# Nanobody design against a DUF1488 family protein

Target, a DUF1488 family protein from Alcaligenaceae: MGVDESVKYQISPARIIFSFHTAENQKVIAQVSLYALERLVGRELRNADMCLEAYVLHKEAIHSVVLDRRGTSDSELITVTLPDVLKIKLTANEASLDAS

Starting nanobody, numbered sequentially along its chain: QVQLVESGGGVVQAGGSLRLSCAASGSTSDIKQMAWYRQAPGNVRRLVAAISVRLGITNYEDSVRGRFTISRDNAENTVSLQMNSLKPEDTAIYYCNVVRSNRRYFEIRSSWGQGTQVTVSS

All structures and binding effects here came from evaluating computer-built interfaces, not from measurement.

## CDR3 and the target's N-terminal segment

The first candidate carried p.Arg109Glu, replacing a CDR3 arginine that formed a salt bridge with target Asp4. It performed about as well as the parent in silico and was not kept. Glu109 only grazed Asp4, while binder Leu55 gained contacts with target Arg43 and Ala54, possibly offsetting the lost bridge.

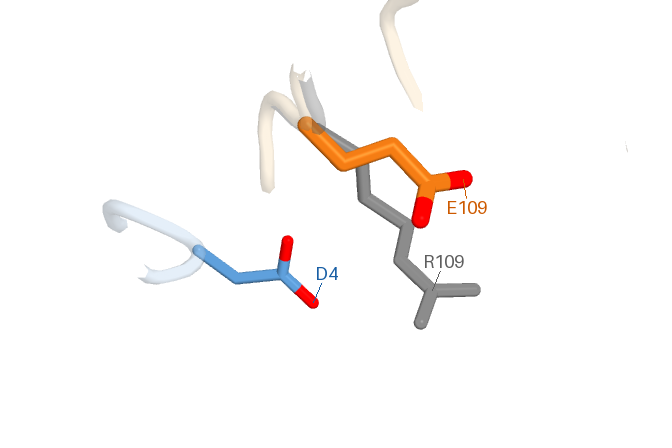
The p.Arg109Glu change near target Asp4, with the old side chain gray, the new one orange and target residues blue. Throughout, dashed lines are the polar contacts of just the one model drawn; only those that persist from model to model count as bonds in the text.

Next came p.Ile108Tyr. Ile108 lay against target Glu5 and Val7, sharing a backbone hydrogen bond with Glu5. This candidate was predicted to bind worse and was dropped. Tyr108 rested on target Leu52 and Val56 instead, without the backbone bond, so the ring probably disturbed CDR3's pairing with the target strand.

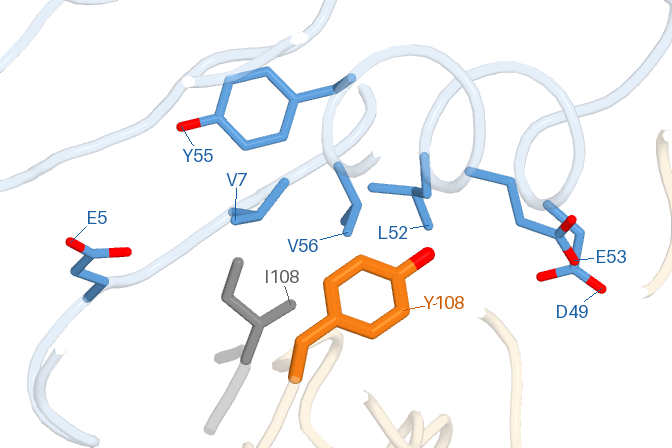
The p.Ile108Tyr change with target Glu5, Val7, Leu52 and Val56.

## CDR1 and CDR2 against the helices

In CDR1, p.Gln33Val replaced a glutamine that touched target Val56 and hydrogen-bonded to the backbone of target Leu57. The calculation favored it, making it the new parent. Val33 packed against both residues, and binder Ser52 and Leu55 gained contacts with target Leu57 and Arg43, respectively. A compact nonpolar group apparently suited this hydrophobic patch enough to outweigh the lost bond.

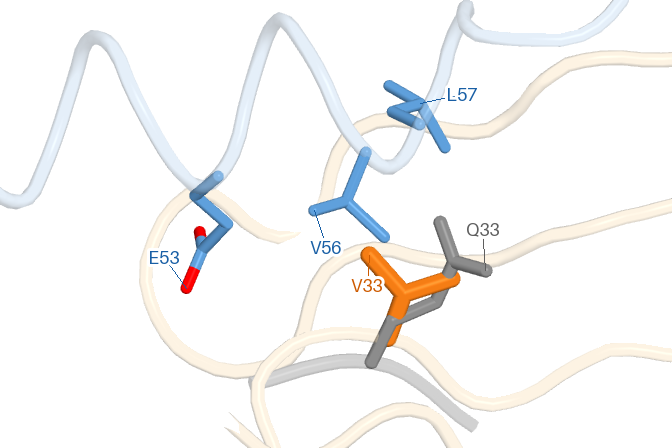
The p.Gln33Val change beside target Val56 and Leu57.

The pair p.Ser52Ala/p.Thr58Asn altered CDR2. Ser52 hydrogen-bonded to target Glu53 and touched target Leu57, while Thr58 had no lasting contact. Predicted binding hardly moved, and the parent stayed. Ala52 still fitted against both target residues, and binder Leu55 added contacts, suggesting that the serine hydroxyl was dispensable.

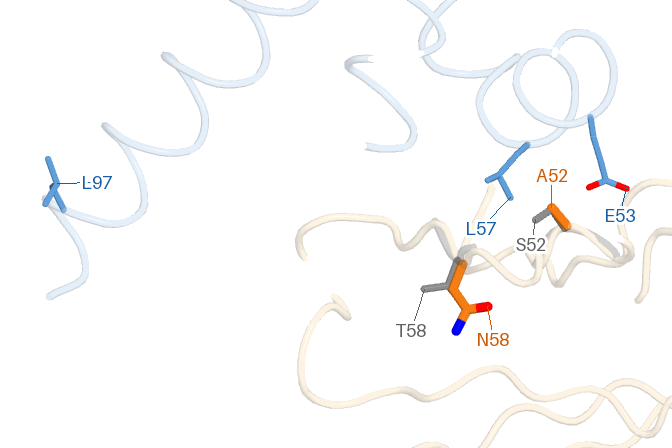
The p.Ser52Ala/p.Thr58Asn changes with target Glu53 and Leu57.

Another candidate combined p.Leu55Lys/p.Thr58Ile. Leu55 nestled against target Arg43, Met50 and Glu53, with a backbone hydrogen bond to Glu53; Thr58 had no regular partner. The pair was predicted to destabilize the complex severely and was discarded. Lys55 merely brushed Glu53, and hydrogen bonds from binder Tyr37 to target Glu60 and binder Arg54 to target Glu53 disappeared. Putting a charge into a partly nonpolar site was the likely problem, though the changes were not separated.

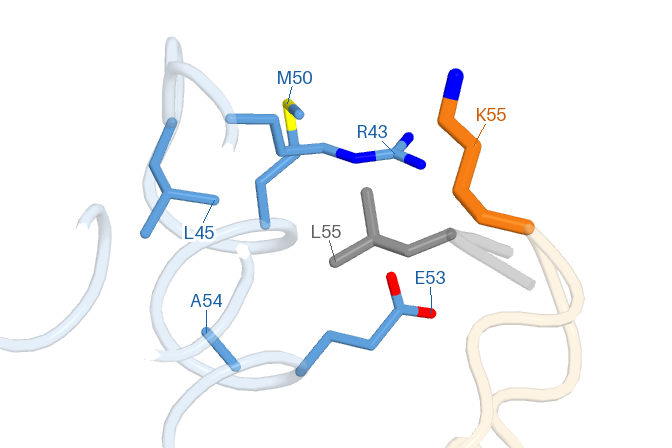
The p.Leu55Lys change among target Arg43, Leu45, Met50 and Glu53.

With p.Ile57Ala, the binder gave up a side chain that touched target Val41, Arg43 and Leu57. The calculation was indifferent, so the parent remained. Ala57 scarcely reached target Leu57, but binder Leu55 picked up target Leu45 and Ala54, perhaps compensating.

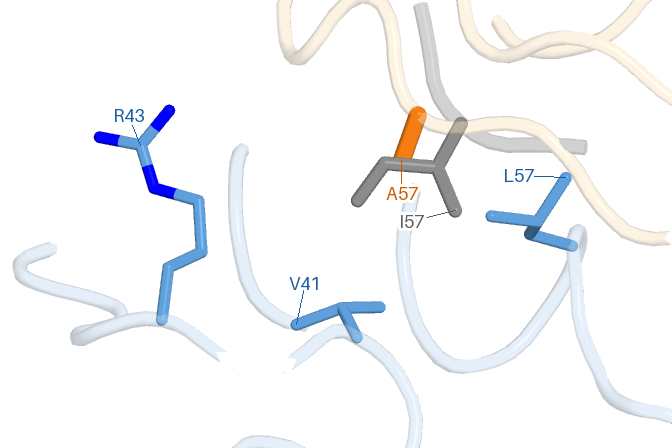
The p.Ile57Ala change near target Val41, Arg43 and Leu57.

The change p.Ser52Thr added a methyl group to the serine that bonded to target Glu53 and touched target Leu57. It underperformed badly in silico and was set aside. Thr52 kept both contacts but not the hydrogen bond, and binder Val33 and Leu55 lost packing. Since alanine had been tolerated without that bond, crowding by the branched side chain seemed the better explanation.

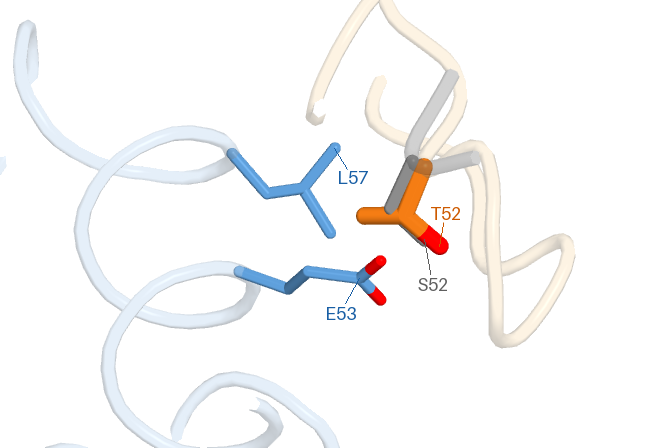
The p.Ser52Thr change beside target Glu53 and Leu57.

## Packing along target Met50 to His58

In CDR3, p.Val99Ala trimmed a valine resting on target Val56. Predicted binding was essentially unchanged, and valine was retained. Ala99 made only faint contact with Val56, so this packing probably contributed little.

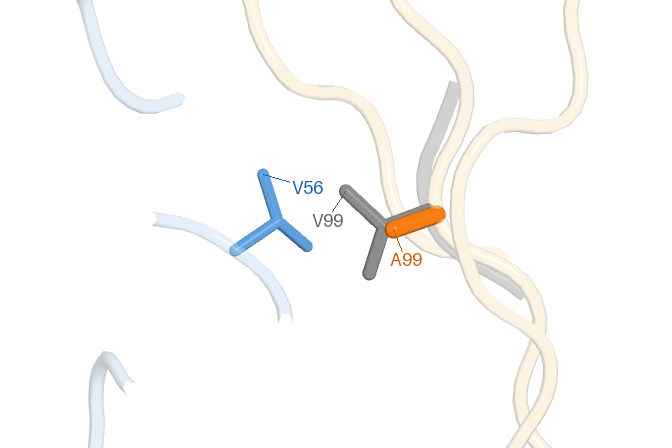
The p.Val99Ala change next to target Val56.

Three changes came together in p.Ser52Met/p.Leu55Ile/p.Phe106Met. Ser52 and Leu55 held the CDR2 contacts around target Glu53, while Phe106 touched target Val7 and Lys8 and paired its backbone with Val7. The calculation strongly disfavored the combination, which went no further. Met52 reached target Glu53, Ala54 and Leu57, but Ile55 kept only target Arg43, and Met106 lost the backbone pairing. With both loops disturbed, no single change could be blamed.

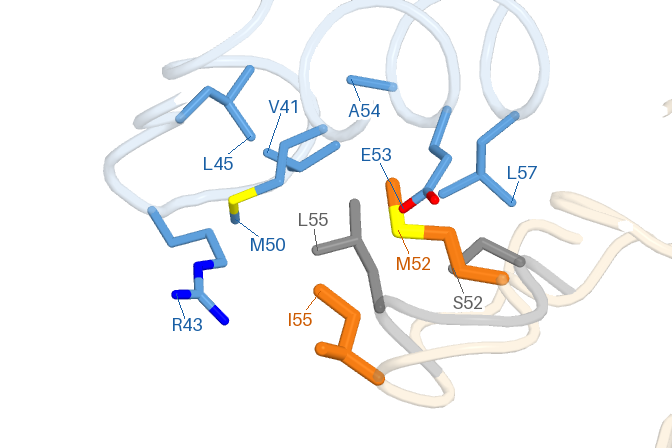
The p.Ser52Met/p.Leu55Ile changes among target Arg43, Met50, Glu53, Ala54 and Leu57.

Tested alone, p.Leu55Phe put a ring in place of the leucine lying against target Arg43, Met50 and Glu53. The candidate was predicted to bind far worse and was not adopted. Phe55 lost Arg43 and the backbone bond to Glu53, while binder Val33 and Ser52 came off target Leu57. The ring may have been too bulky to let CDR2 settle.

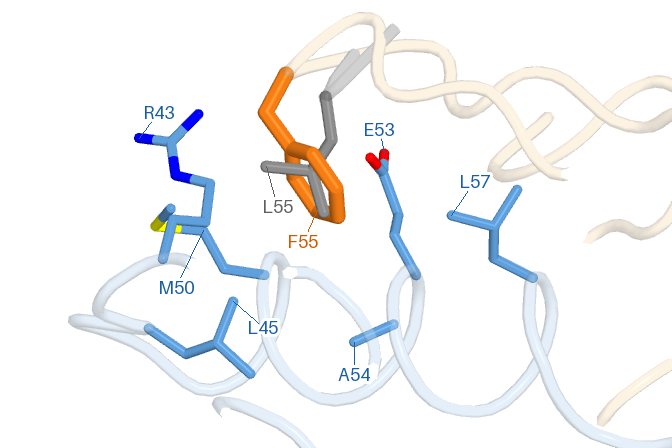
The p.Leu55Phe change among target Arg43, Met50, Glu53 and Leu57.

The change p.Asn59Ser shortened an asparagine that touched target Leu57 and His58 and hydrogen-bonded to the Leu57 backbone. It underperformed the parent in silico, so asparagine stayed. Ser59 retained only the Leu57 packing, presumably lacking the reach for the rest.

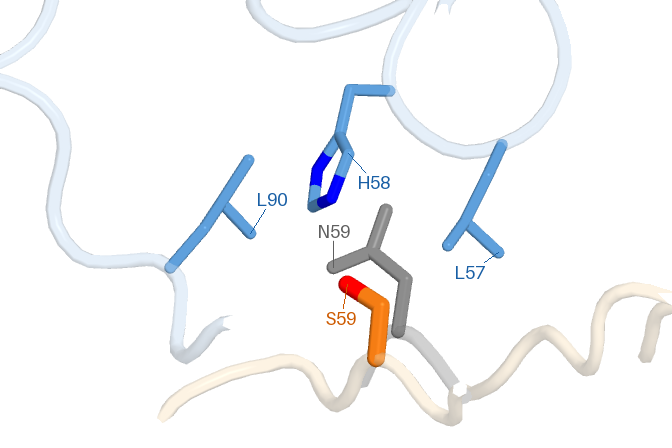
The p.Asn59Ser change beside target Leu57 and His58.

With p.Leu55Val, a smaller, beta-branched residue replaced the leucine against target Arg43, Met50 and Glu53. This was predicted to destabilize the complex greatly and was abandoned. Val55 kept Arg43, Met50 and the backbone bond but no longer packed against Glu53. Binder Val33 and Ser52 lost target Leu57, and binder Tyr37 lost its bond to target Glu60. Taken together, the variants suggested that the site needed leucine's shape as well as its hydrophobicity.

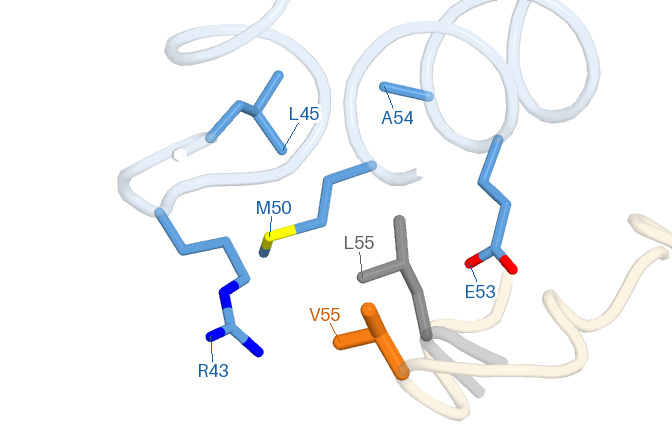
The p.Leu55Val change among target Arg43, Met50 and Glu53.

## CDR2 and CDR3 near the target's acidic residues

The next candidate carried p.Arg54Ser/p.Ile57Gly/p.Arg103Lys. Both arginines formed salt bridges with target Asp49, Arg54 also bonded through its backbone to target Glu53, and Ile57 touched target Val41, Arg43 and Leu57. It outperformed the parent in silico and replaced it. Ser54 kept the backbone bond, Lys103 kept a bridge to Asp49, and Gly57 made almost no contact. New backbone hydrogen bonds joined binder Val53 to target Glu53 and binder Leu55 to target Arg43. Smaller side chains may have let CDR2 sit closer, though no change could be credited individually.

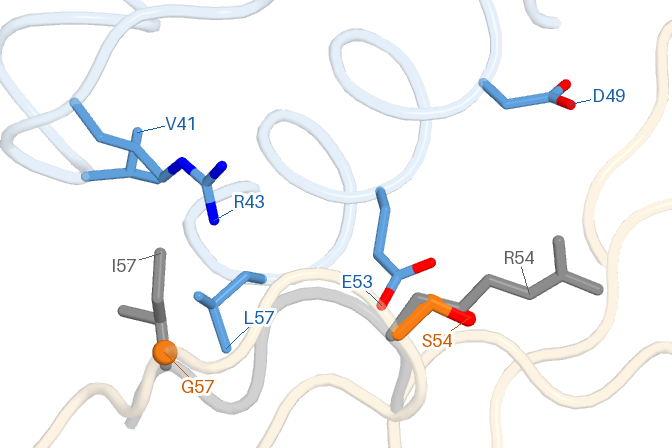
The p.Arg54Ser/p.Ile57Gly changes with target Val41, Arg43, Asp49, Glu53 and Leu57.

Then p.Val53Ile enlarged a residue whose contact was a backbone hydrogen bond to target Glu53. Predicted binding stayed level, and the change was not carried forward. Ile53 made the same bond, so the extra carbon probably mattered little.

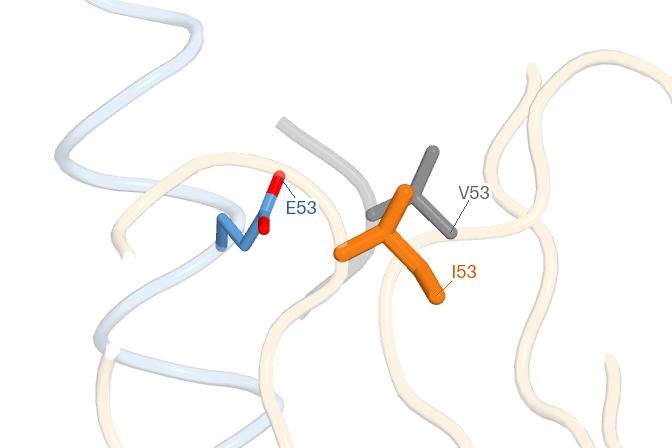
The p.Val53Ile change near target Glu53.

In p.Ser52Ala/p.Glu107Ser, the serine bonded to target Glu53 was replaced along with a glutamate lying close to the like-charged target Asp4. The pair was predicted to stabilize the complex and became the parent. Ala52 packed against target Glu53 and Leu57, while Ser107 lightly brushed target Asp4 through Val7. Relief of charge repulsion was a plausible cause, since alanine had appeared neutral in an earlier pairing, but neither change was tested alone.

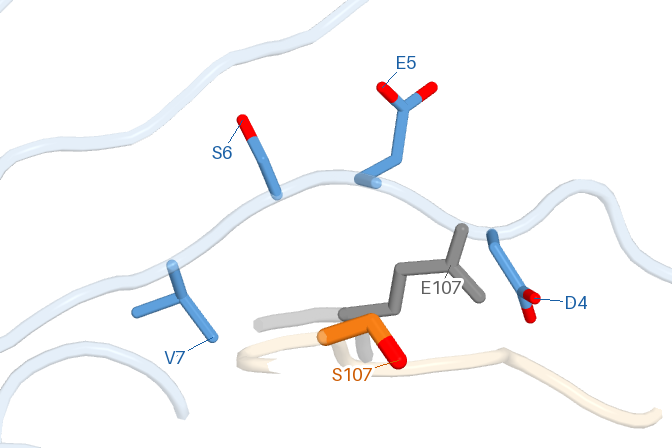
The p.Glu107Ser change alongside target Asp4, Glu5, Ser6 and Val7.

On this parent, p.Arg109Glu was tried again, with Arg109 now touching target Gly2 and bridging to Asp4. The calculation disfavored it, and arginine stayed. Glu109 made only a glancing contact with target Val3. The lost bridge likely mattered here, with no contacts gained elsewhere, showing how one change could fare differently in different parents.

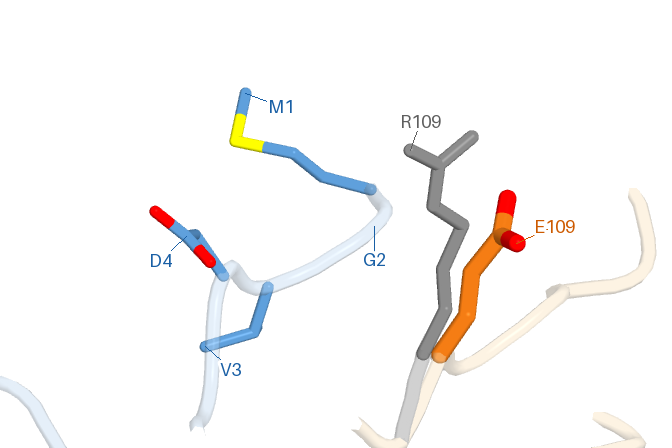
The p.Arg109Glu change near target Gly2, Val3 and Asp4.

## What the target wants from a binder

The best design carried p.Gln33Val/p.Ser52Ala/p.Arg54Ser/p.Ile57Gly/p.Arg103Lys/p.Glu107Ser and was predicted to bind far better than the start, with a confidently modelled interface.

Its sequence: QVQLVESGGGVVQAGGSLRLSCAASGSTSDIKVMAWYRQAPGNVRRLVAAIAVSLGGTNYEDSVRGRFTISRDNAENTVSLQMNSLKPEDTAIYYCNVVRSNKRYFSIRSSWGQGTQVTVSS

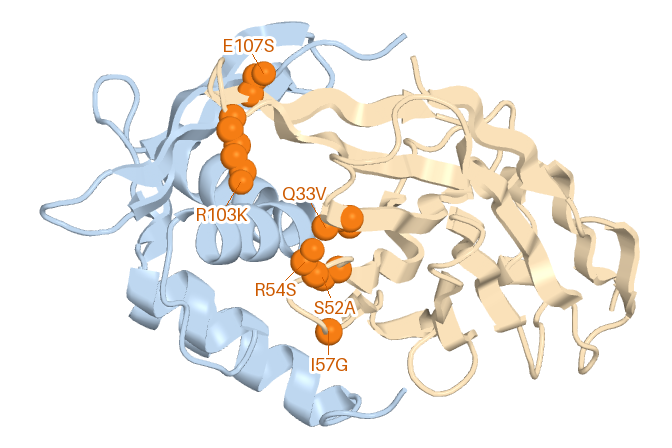
The final complex, with the target pale blue, the binder pale orange and side chains that differ from the start as orange spheres.

Against the helices, the predictions favored binder Leu55 packed among target Arg43, Leu45, Met50, Glu53 and Ala54, and compact, nonpolar binder Val33 on target Val56 and Leu57. They favored a very small side chain at binder position 52 and an asparagine at 59 to reach the target Leu57 backbone. Binder positions 54, 57 and 99 tolerated smaller residues, and framework Tyr37 hydrogen-bonded to target Glu60.

In CDR3, the favored design paired the backbones of Phe106 and Ile108 with target Val7 and Glu5. It set positive Lys103 and Arg109 against target Asp49 and Asp4, with a neutral residue at binder position 107.

On the binder, the predictions argued against branching or bulk at 52, every tested replacement for Leu55, shortening Asn59, tyrosine at 108 and, in the best design, negative charge at 109.